# Reading a nanobody interface with a Pcc1-like subunit

Target, the KEOPS complex Pcc1-like subunit from Stygiolobus: MKISITLRIRTSQPNNVAKIVNVDNINIPRGMEIKVEPTDDDLIVIVSMNIEKPSDILTLKNTADEIIQQINLIEKTLNKVR

Starting nanobody binder, numbered sequentially along its chain: QVQLVESGGGLVQAGGSLRLSCAASGSASSIDIMGWYRQAPGKQRELVAAIFIDGTIAYADSVKGRFTLSRDNAKNTVYLQMNSLKPEDTAVYYCNVLYGGFYWGQGTQVTVSS

This is the structural model for those sequences.
Amino acid sequence: MKISITLRIRTSQPNNVAKIVNVDNINIPRGMEIKVEPTDDDLIVIVSMNIEKPSDILTLKNTADEIIQQINLIEKTLNKVR
Amino acid sequence: QVQLVESGGGLVQAGGSLRLSCAASGSASSIDIMGWYRQAPGKQRELVAAIFIDGTIAYADSVKGRFTLSRDNAKNTVYLQMNSLKPEDTAVYYCNVLYGGFYWGQGTQVTVSS
Repeated sequence: MKISITLRIRTSQPNNVAKIVNVDNINIPRGMEIKVEPTDDDLIVIVSMNIEKPSDILTLKNTADEIIQQINLIEKTLNKVR
Repeated sequence: QVQLVESGGGLVQAGGSLRLSCAASGSASSIDIMGWYRQAPGKQRELVAAIFIDGTIAYADSVKGRFTLSRDNAKNTVYLQMNSLKPEDTAVYYCNVLYGGFYWGQGTQVTVSS
């Protein structure tokens, strides 16, 4: 069965952040899917995977947390250049 | 040790709604994960929805948009609001928590008639 976490992250630069996140996320666990879509003021991130055992949900959560940390770093880098 | 008390199951017609609740007691600190699994006759148990300590929620694709998980932090209780129920949702629903290890409720039957 496929389980999803949906994250909505406010950003002033949704298109630029989305481009960088998509380039940086080339090593994902087997059976996992990550979708990153910019909107006007937000980045919508959907992390999905097949759960075969209870501990698999921890893998899903850890990946979502890593993406949030990556987005935060990207935001800081983009703000420094300005 | 964590003790789980489940309620809210029953018989409902397709298109109907039910609300499950699970209260966790006996924990001295916040519970890492609380959620629901279900097992239909002849099938493997599957995750339905879970909420993490930081409030992040995960849903099975088969229930997304129809089921809503929520938590009352003060009571260590989670609620599963099940709307637009289908016969395929018929199963025993088990509360599950992660608190130093995985703990399971005894299950509550949900039956959706067509």

All structures and changes in binding here are computed, not measured.

## The binding loops and the target's helix

Q: Round 1 makes the binder replacements Ile33Leu and Ala58Ser. Does the variant gain or lose affinity?

A: It is predicted to lose a great deal. In the starting design, Ile33 in the CDR1 loop rests against target Leu58, on a helix, while Ala58 in CDR2 grazes target Ile3, Ser4, Ile5 and Leu60. The variant has no reliable pose, so neither the shifted branch nor the added hydroxyl can be singled out. The starting design remains the baseline, the best design so far.

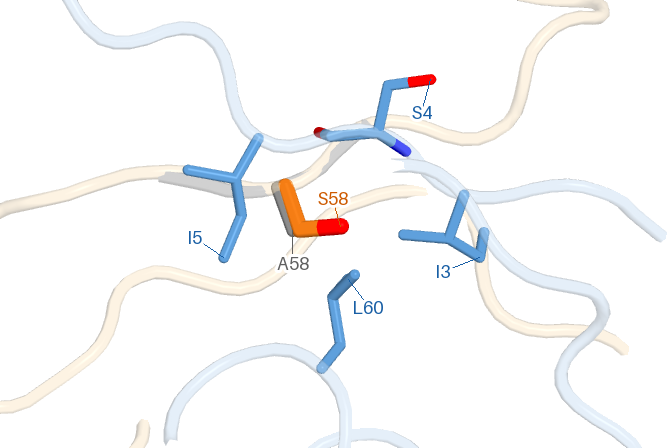
Ala58Ser is overlaid on the earlier pose, with the old side chain gray, the new one orange, and target Ile3, Ser4, Ile5 and Leu60 blue. Throughout, dashed lines are the polar contacts of just the one model drawn; the description keeps to bonds found in a majority of the models.

Q: How would you classify round 2, Ala58Thr with Phe102Ile: enhancing, neutral or detrimental?

A: Strongly detrimental, by prediction. Binder Phe102 in CDR3 lies against target Pro54, a common pairing of aromatic and proline rings. Isoleucine removes the aromatic face, while threonine adds bulk and polarity in mostly nonpolar surroundings. Either could matter, but the variant cannot be placed with confidence.

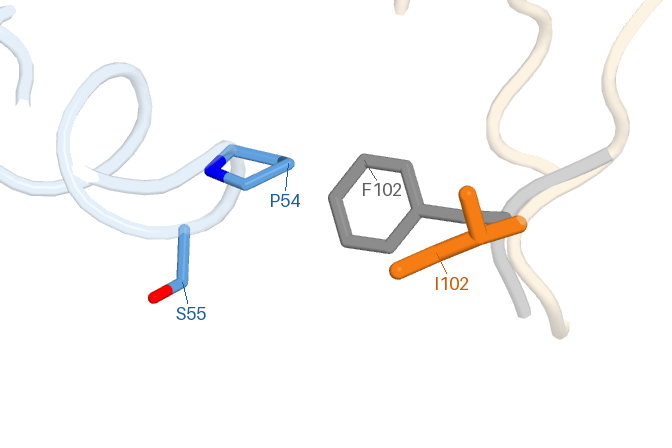
Phe102Ile is overlaid on the earlier pose beside target Pro54 and Ser55.

Q: In round 3, do Ile57Tyr and Phe102Leu sacrifice binding strength?

A: Yes, much of the predicted strength is lost. Binder Ile57 only brushes target Ser4, Ile5 and Thr6, on a strand. It gains a large ring just as position 102 loses the ring facing target Pro54. Without a dependable pose, the new contacts are unknown.

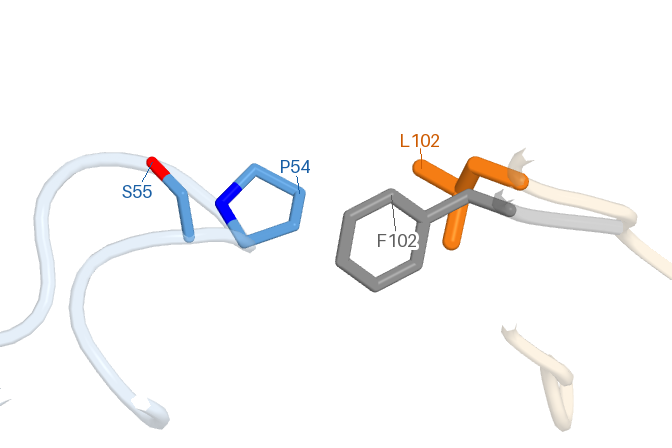
Phe102Leu is superimposed on the earlier pose near target Pro54 and Ser55.

Q: If I introduce Ile33Val in round 4, does binding go down?

A: No, predicted binding goes up. Valine keeps isoleucine's branch at the beta carbon, next to the backbone, but is one carbon smaller, and the packing against target Leu58 fades to a light touch. Less contact does not itself explain the gain, though the smaller residue may let the surfaces settle together. Val33 joins the baseline.

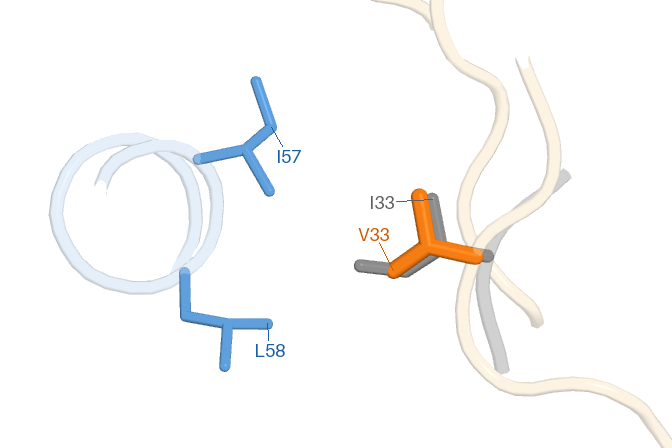
Ile33Val is shown with target Ile57 and Leu58.

## CDR2 and the target's strand

Q: For round 5, should I worry that Ile57His might wreck binding?

A: Yes, binding is predicted to worsen sharply. Binder Ile57 makes only glancing contact with target Ser4 and Ile5, yet this replacement alone leaves the pose uncertain. Beta-branched residues favor an extended backbone, so isoleucine may help by shaping CDR2 alongside the target's strand.

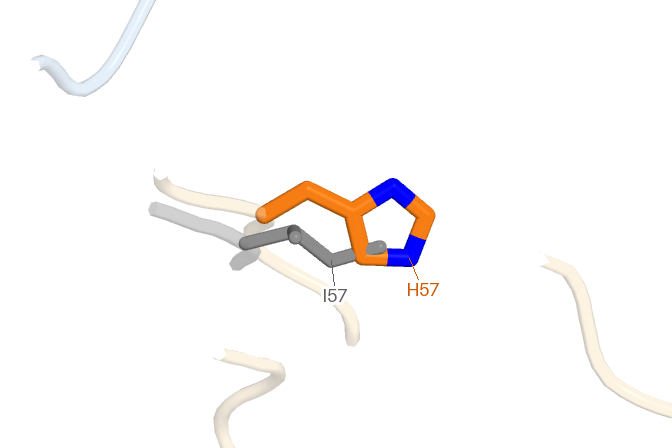
Ile57His is shown with no target residue near enough to draw.

Q: Does the round 6 variant, Thr56Gly with Ile57Lys, outperform the baseline?

A: No, its computed binding falls far short. Binder Thr56 nestles against target Ile5 and Lys61. Glycine removes that side chain and loosens the backbone, while lysine replaces the neighboring beta branch with a long, charged chain. Both might unsettle CDR2, though no trustworthy pose shows how.

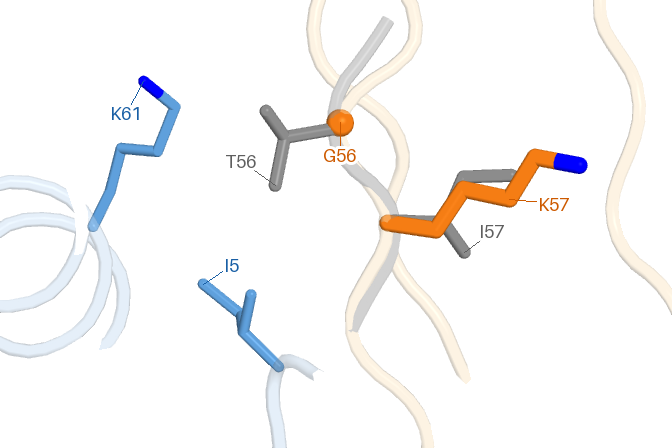
Thr56Gly and Ile57Lys are overlaid on the earlier pose with target Ile5 and Lys61.

Q: Tell me whether round 7, Phe52Tyr with Ile57Leu, gains or loses affinity.

A: It loses heavily in predicted affinity. Binder Phe52 presses against target Ile57 and Lys61, and the variant finds no convincing placement. Tyrosine's hydroxyl may be costly to bury there, or leucine may support the backbone less well than isoleucine. The pair does not separate these possibilities.

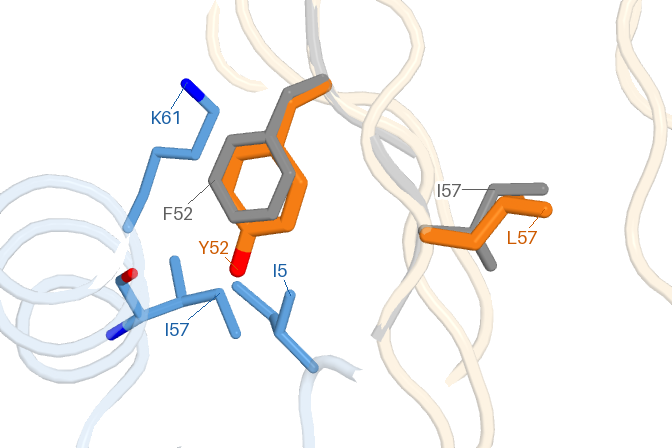
Phe52Tyr and Ile57Leu are superimposed on the earlier pose with target Ile5, Ile57 and Lys61.

Q: Is round 8, Ala58Gly with Phe102Leu, enhancing, neutral or detrimental?

A: It is modelled as severely detrimental. The methyl group of binder Ala58 lightly meets target Ile3, Ser4, Ile5, Ile57 and Leu60, and Phe102 in this baseline covers target Pro54 and Ser55. Both replacements remove nonpolar surface, a plausible cost, although the resulting arrangement is unresolved.

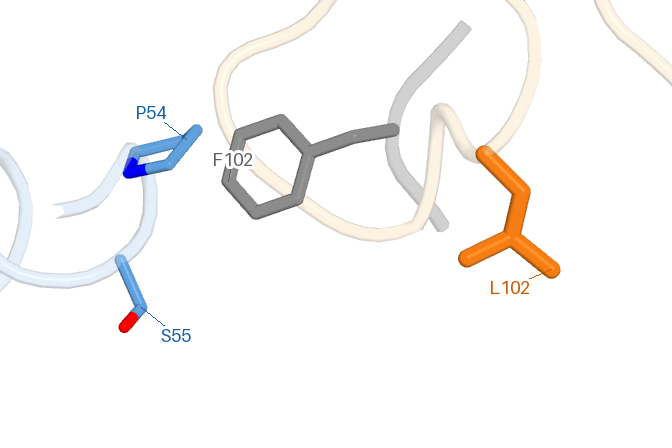
Phe102Leu is overlaid on the earlier pose next to target Pro54 and Ser55.

## Around target Lys61 and Pro54

Q: Does Phe52Met, in round 9, sacrifice binding strength?

A: Yes, the expected loss is large. Methionine is still hydrophobic, but with it the binder has no well-defined position on the target. This suggests that the surface at target Ile57 and Lys61 suits a flat, rigid ring better than a flexible chain.

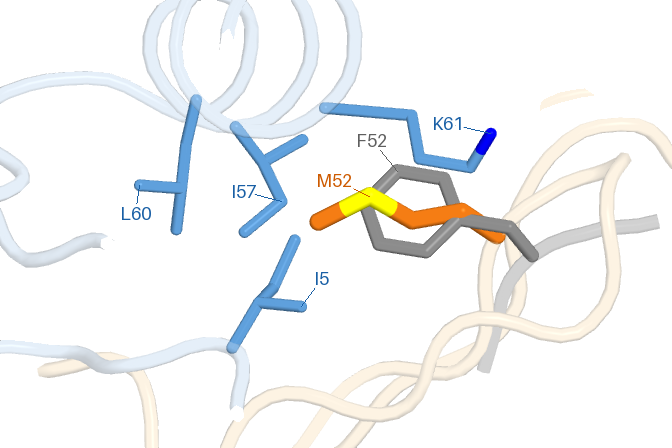
Phe52Met is overlaid on the earlier pose among target Ile5, Ile57, Leu60 and Lys61.

Q: So if I introduce Thr56Arg and Tyr59Glu in round 10, does binding go down?

A: Yes, it drops steeply in the prediction. Where Thr56 leaned on target Ile5 and Lys61, Arg56 forms a salt bridge with target Asp65 but brings its positive charge close to Lys61. The salt bridge from binder Asp54 to that lysine disappears. Glu59 keeps the backbone hydrogen bond to target Ser4, and binder Phe52 gains contact with target Ile5. The disturbed charge pairing may outweigh the new bridge, although losing Tyr59 could also contribute.

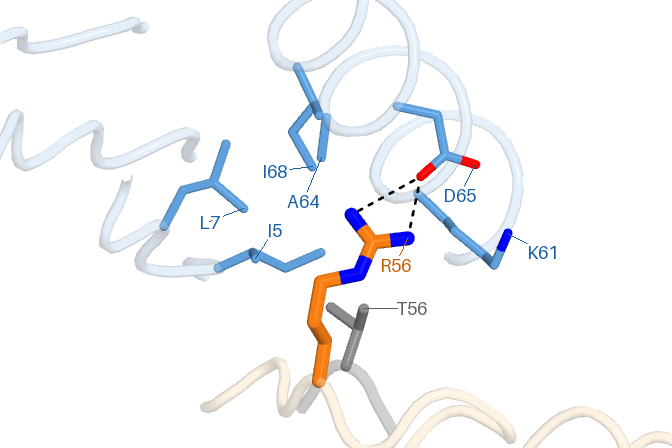
Thr56Arg is shown with target Ile5, Leu7, Lys61, Ala64, Asp65 and Ile68.

Q: I'm worried that Ala58Pro and Phe102Ile might wreck binding in round 11. Should I be?

A: Yes, predicted binding is far weaker. Proline restricts the backbone right beside binder Tyr59, which hydrogen bonds to target Ser4, and isoleucine removes the ring over target Pro54 and Ser55. Both are plausible causes, but there is no secure pose to inspect.

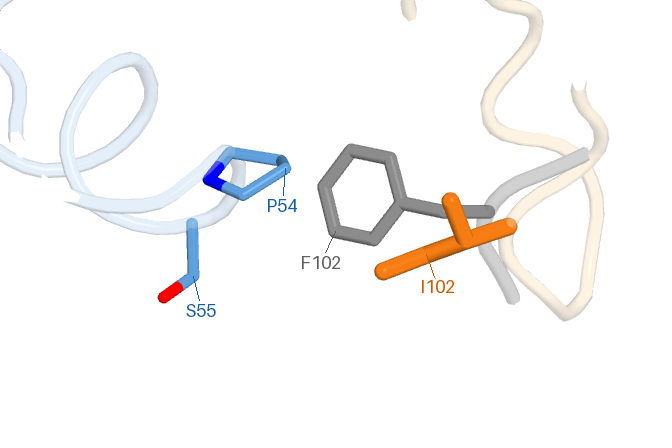
Phe102Ile is superimposed on the earlier pose beside target Pro54 and Ser55.

Q: In round 12, does Phe52Leu outperform the baseline?

A: No, it is predicted to underperform badly. Like methionine, leucine offers target Ile57 and Lys61 a nonpolar side chain without a ring, and the pose again becomes unreliable. These two single replacements suggest that hydrophobicity alone is not enough here.

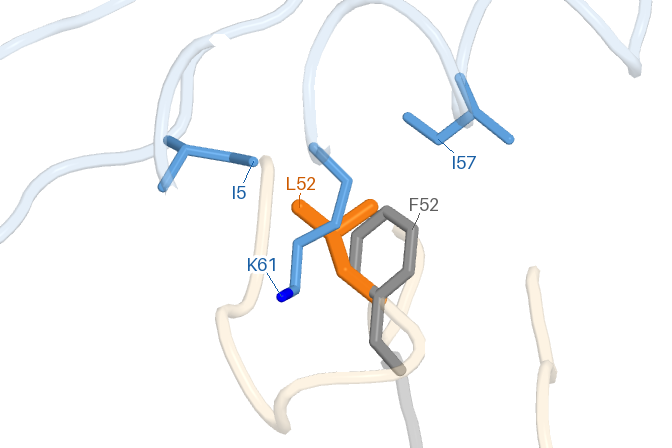
Phe52Leu is overlaid on the earlier pose with target Ile5, Ile57 and Lys61.

Q: Does the Asp54Asn variant of round 13 gain or lose affinity?

A: It loses much of its computed affinity. Binder Asp54 forms a salt bridge with target Lys61 while sitting near the like charge of target Asp65. Asparagine is similar in size but neutral, removing both attraction and repulsion. No clear pose emerges, but the result suggests that the attraction matters more.

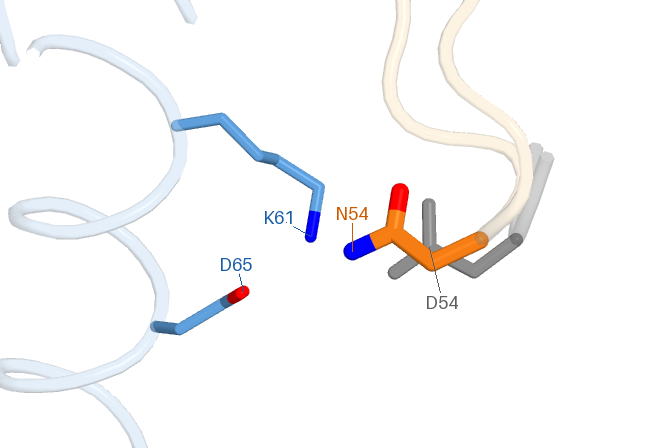
Asp54Asn is superimposed on the earlier pose with target Lys61 and Asp65.

Q: Classify round 14, Phe52Leu with Phe102Thr: enhancing, neutral or detrimental?

A: Highly detrimental to predicted affinity. The binder gives up its ring against target Ile57 and Lys61 and its ring against target Pro54 and Ser55, and its placement becomes doubtful. Phe52Leu was already damaging alone, so this shows only that Phe102Thr does not rescue it.

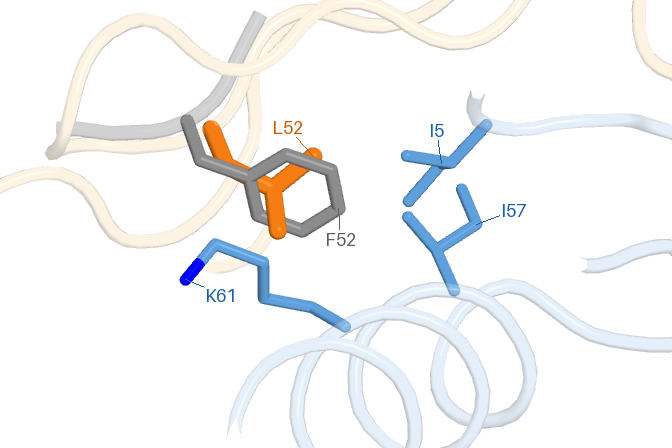
Phe52Leu is shown beside target Ile5, Ile57 and Lys61.

Q: Do Asp54Val and Phe102Tyr sacrifice binding strength in round 15?

A: Yes, modelled strength falls a long way. Valine cannot form the salt bridge to target Lys61, while tyrosine retains a ring at position 102 and adds a hydroxyl. The new contacts cannot be assigned. Given round 13, the lost charge could be sufficient, leaving tyrosine's own effect unknown.

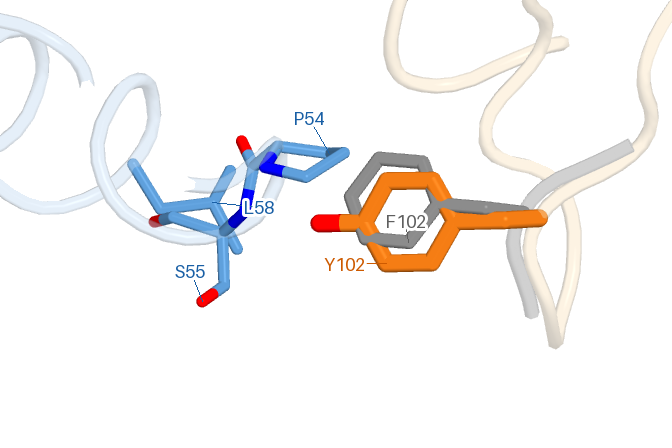
Phe102Tyr is overlaid on the earlier pose with target Pro54, Ser55 and Leu58.

## The interface rim and hydrophobic center

Q: If round 16 introduces Ile57Thr and Gly101Asp, does binding go down?

A: No, it is predicted to rise greatly. Binder Thr57 skims target Ser4 and Ile5, as isoleucine did, and now Thr6 too. Position 101 has no persistent target contact before or after. Elsewhere, binder Ala50 comes to rest against target Ile57.

These modest changes do not readily explain so large a gain. Threonine keeps the beta branch while adding polarity, and aspartate may make CDR3 less flexible than glycine does, but neither can be credited separately. Both join Val33 in the baseline.

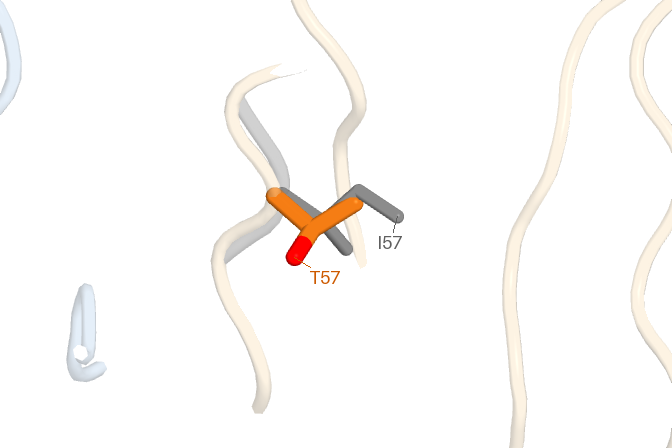
Ile57Thr is shown with no target residue within drawing range.

Q: Should I worry that Thr56Ile and Leu98Tyr might wreck binding in round 17?

A: No, they are expected to enhance it. Binder Ile56 keeps the contacts with target Ile5 and Lys61 and also reaches target Leu7. In CDR3, Tyr98 lies against target Leu58, as leucine did. Wider hydrophobic contact along the strand is a plausible reason, though the new ring may contribute. Both replacements are carried forward.

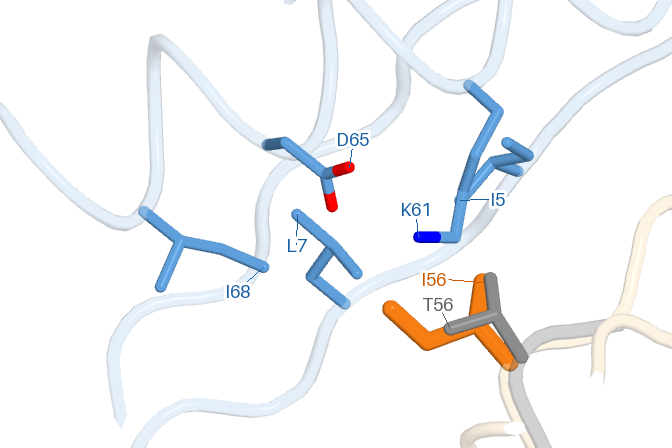
Thr56Ile is shown with target Ile5, Leu7, Lys61, Asp65 and Ile68.

Q: Does the round 18 variant, Ala50Trp with Phe52Trp, outperform the baseline?

A: No, its predicted binding is far poorer. Both tryptophans contact target Ile57, and Trp52 keeps target Lys61 while adding Ile5. However, binder Leu47 loses contact with target Ile51, and binder Asp61 loses its hydrogen bonds to target Lys2 and Ser4. The combined bulk probably pushes the framework away from the target, and the baseline stands.

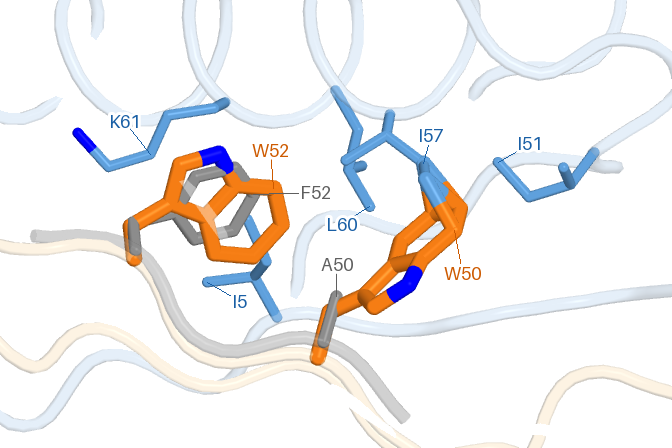
Ala50Trp and Phe52Trp are shown with target Ile5, Ile51, Ile57, Leu60 and Lys61.

## The whole interface

The best design comes from round 17 and carries Ile33Val, Thr56Ile, Ile57Thr, Leu98Tyr and Gly101Asp. It is predicted to bind far better than the start, with a confidently modelled interface.

Its sequence: QVQLVESGGGLVQAGGSLRLSCAASGSASSIDVMGWYRQAPGKQRELVAAIFIDGITAYADSVKGRFTLSRDNAKNTVYLQMNSLKPEDTAVYYCNVYYGDFYWGQGTQVTVSS

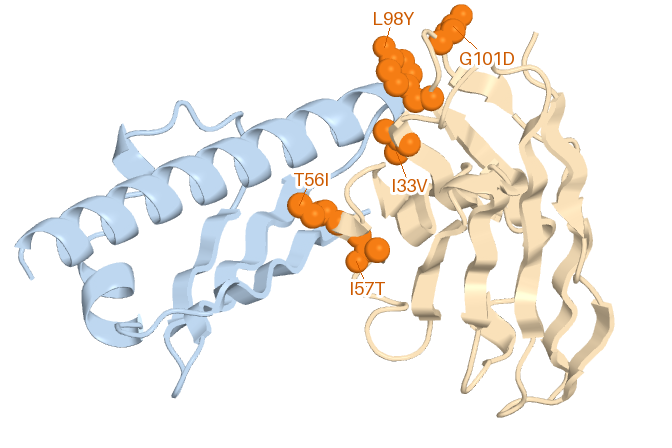
The final complex shows the target in pale blue and the binder in pale orange, with side chains that differ from the start as orange spheres.

Along the target's strand, the predictions favor backbone hydrogen bonds from binder Tyr59 and Asp61 to target Ser4 and Lys2. Nonpolar side chains flank this pairing: binder Leu47 meets target Ile3, Ile51 and Ile57, and binder Ile56 meets target Ile5 and Leu7.

Against the helix, they favor phenylalanine at binder position 52 and a negative charge at 54 for target Lys61. The best design also sets aromatic Tyr98 and Phe102 over the patch formed by target Pro54, Ser55 and Leu58, though neither position was changed alone. Lightly contacting binder positions matter too: valine is favored at 33, apparently a beta-branched residue at 57, and, on the evidence of paired replacements only, alanine at 58.

The predictions argue against removing the ring at 52, neutralizing 54 or placing histidine at 57. More tentatively, they argue against adding positive charge beside target Lys61 or crowding binder positions 50 and 52 with large rings.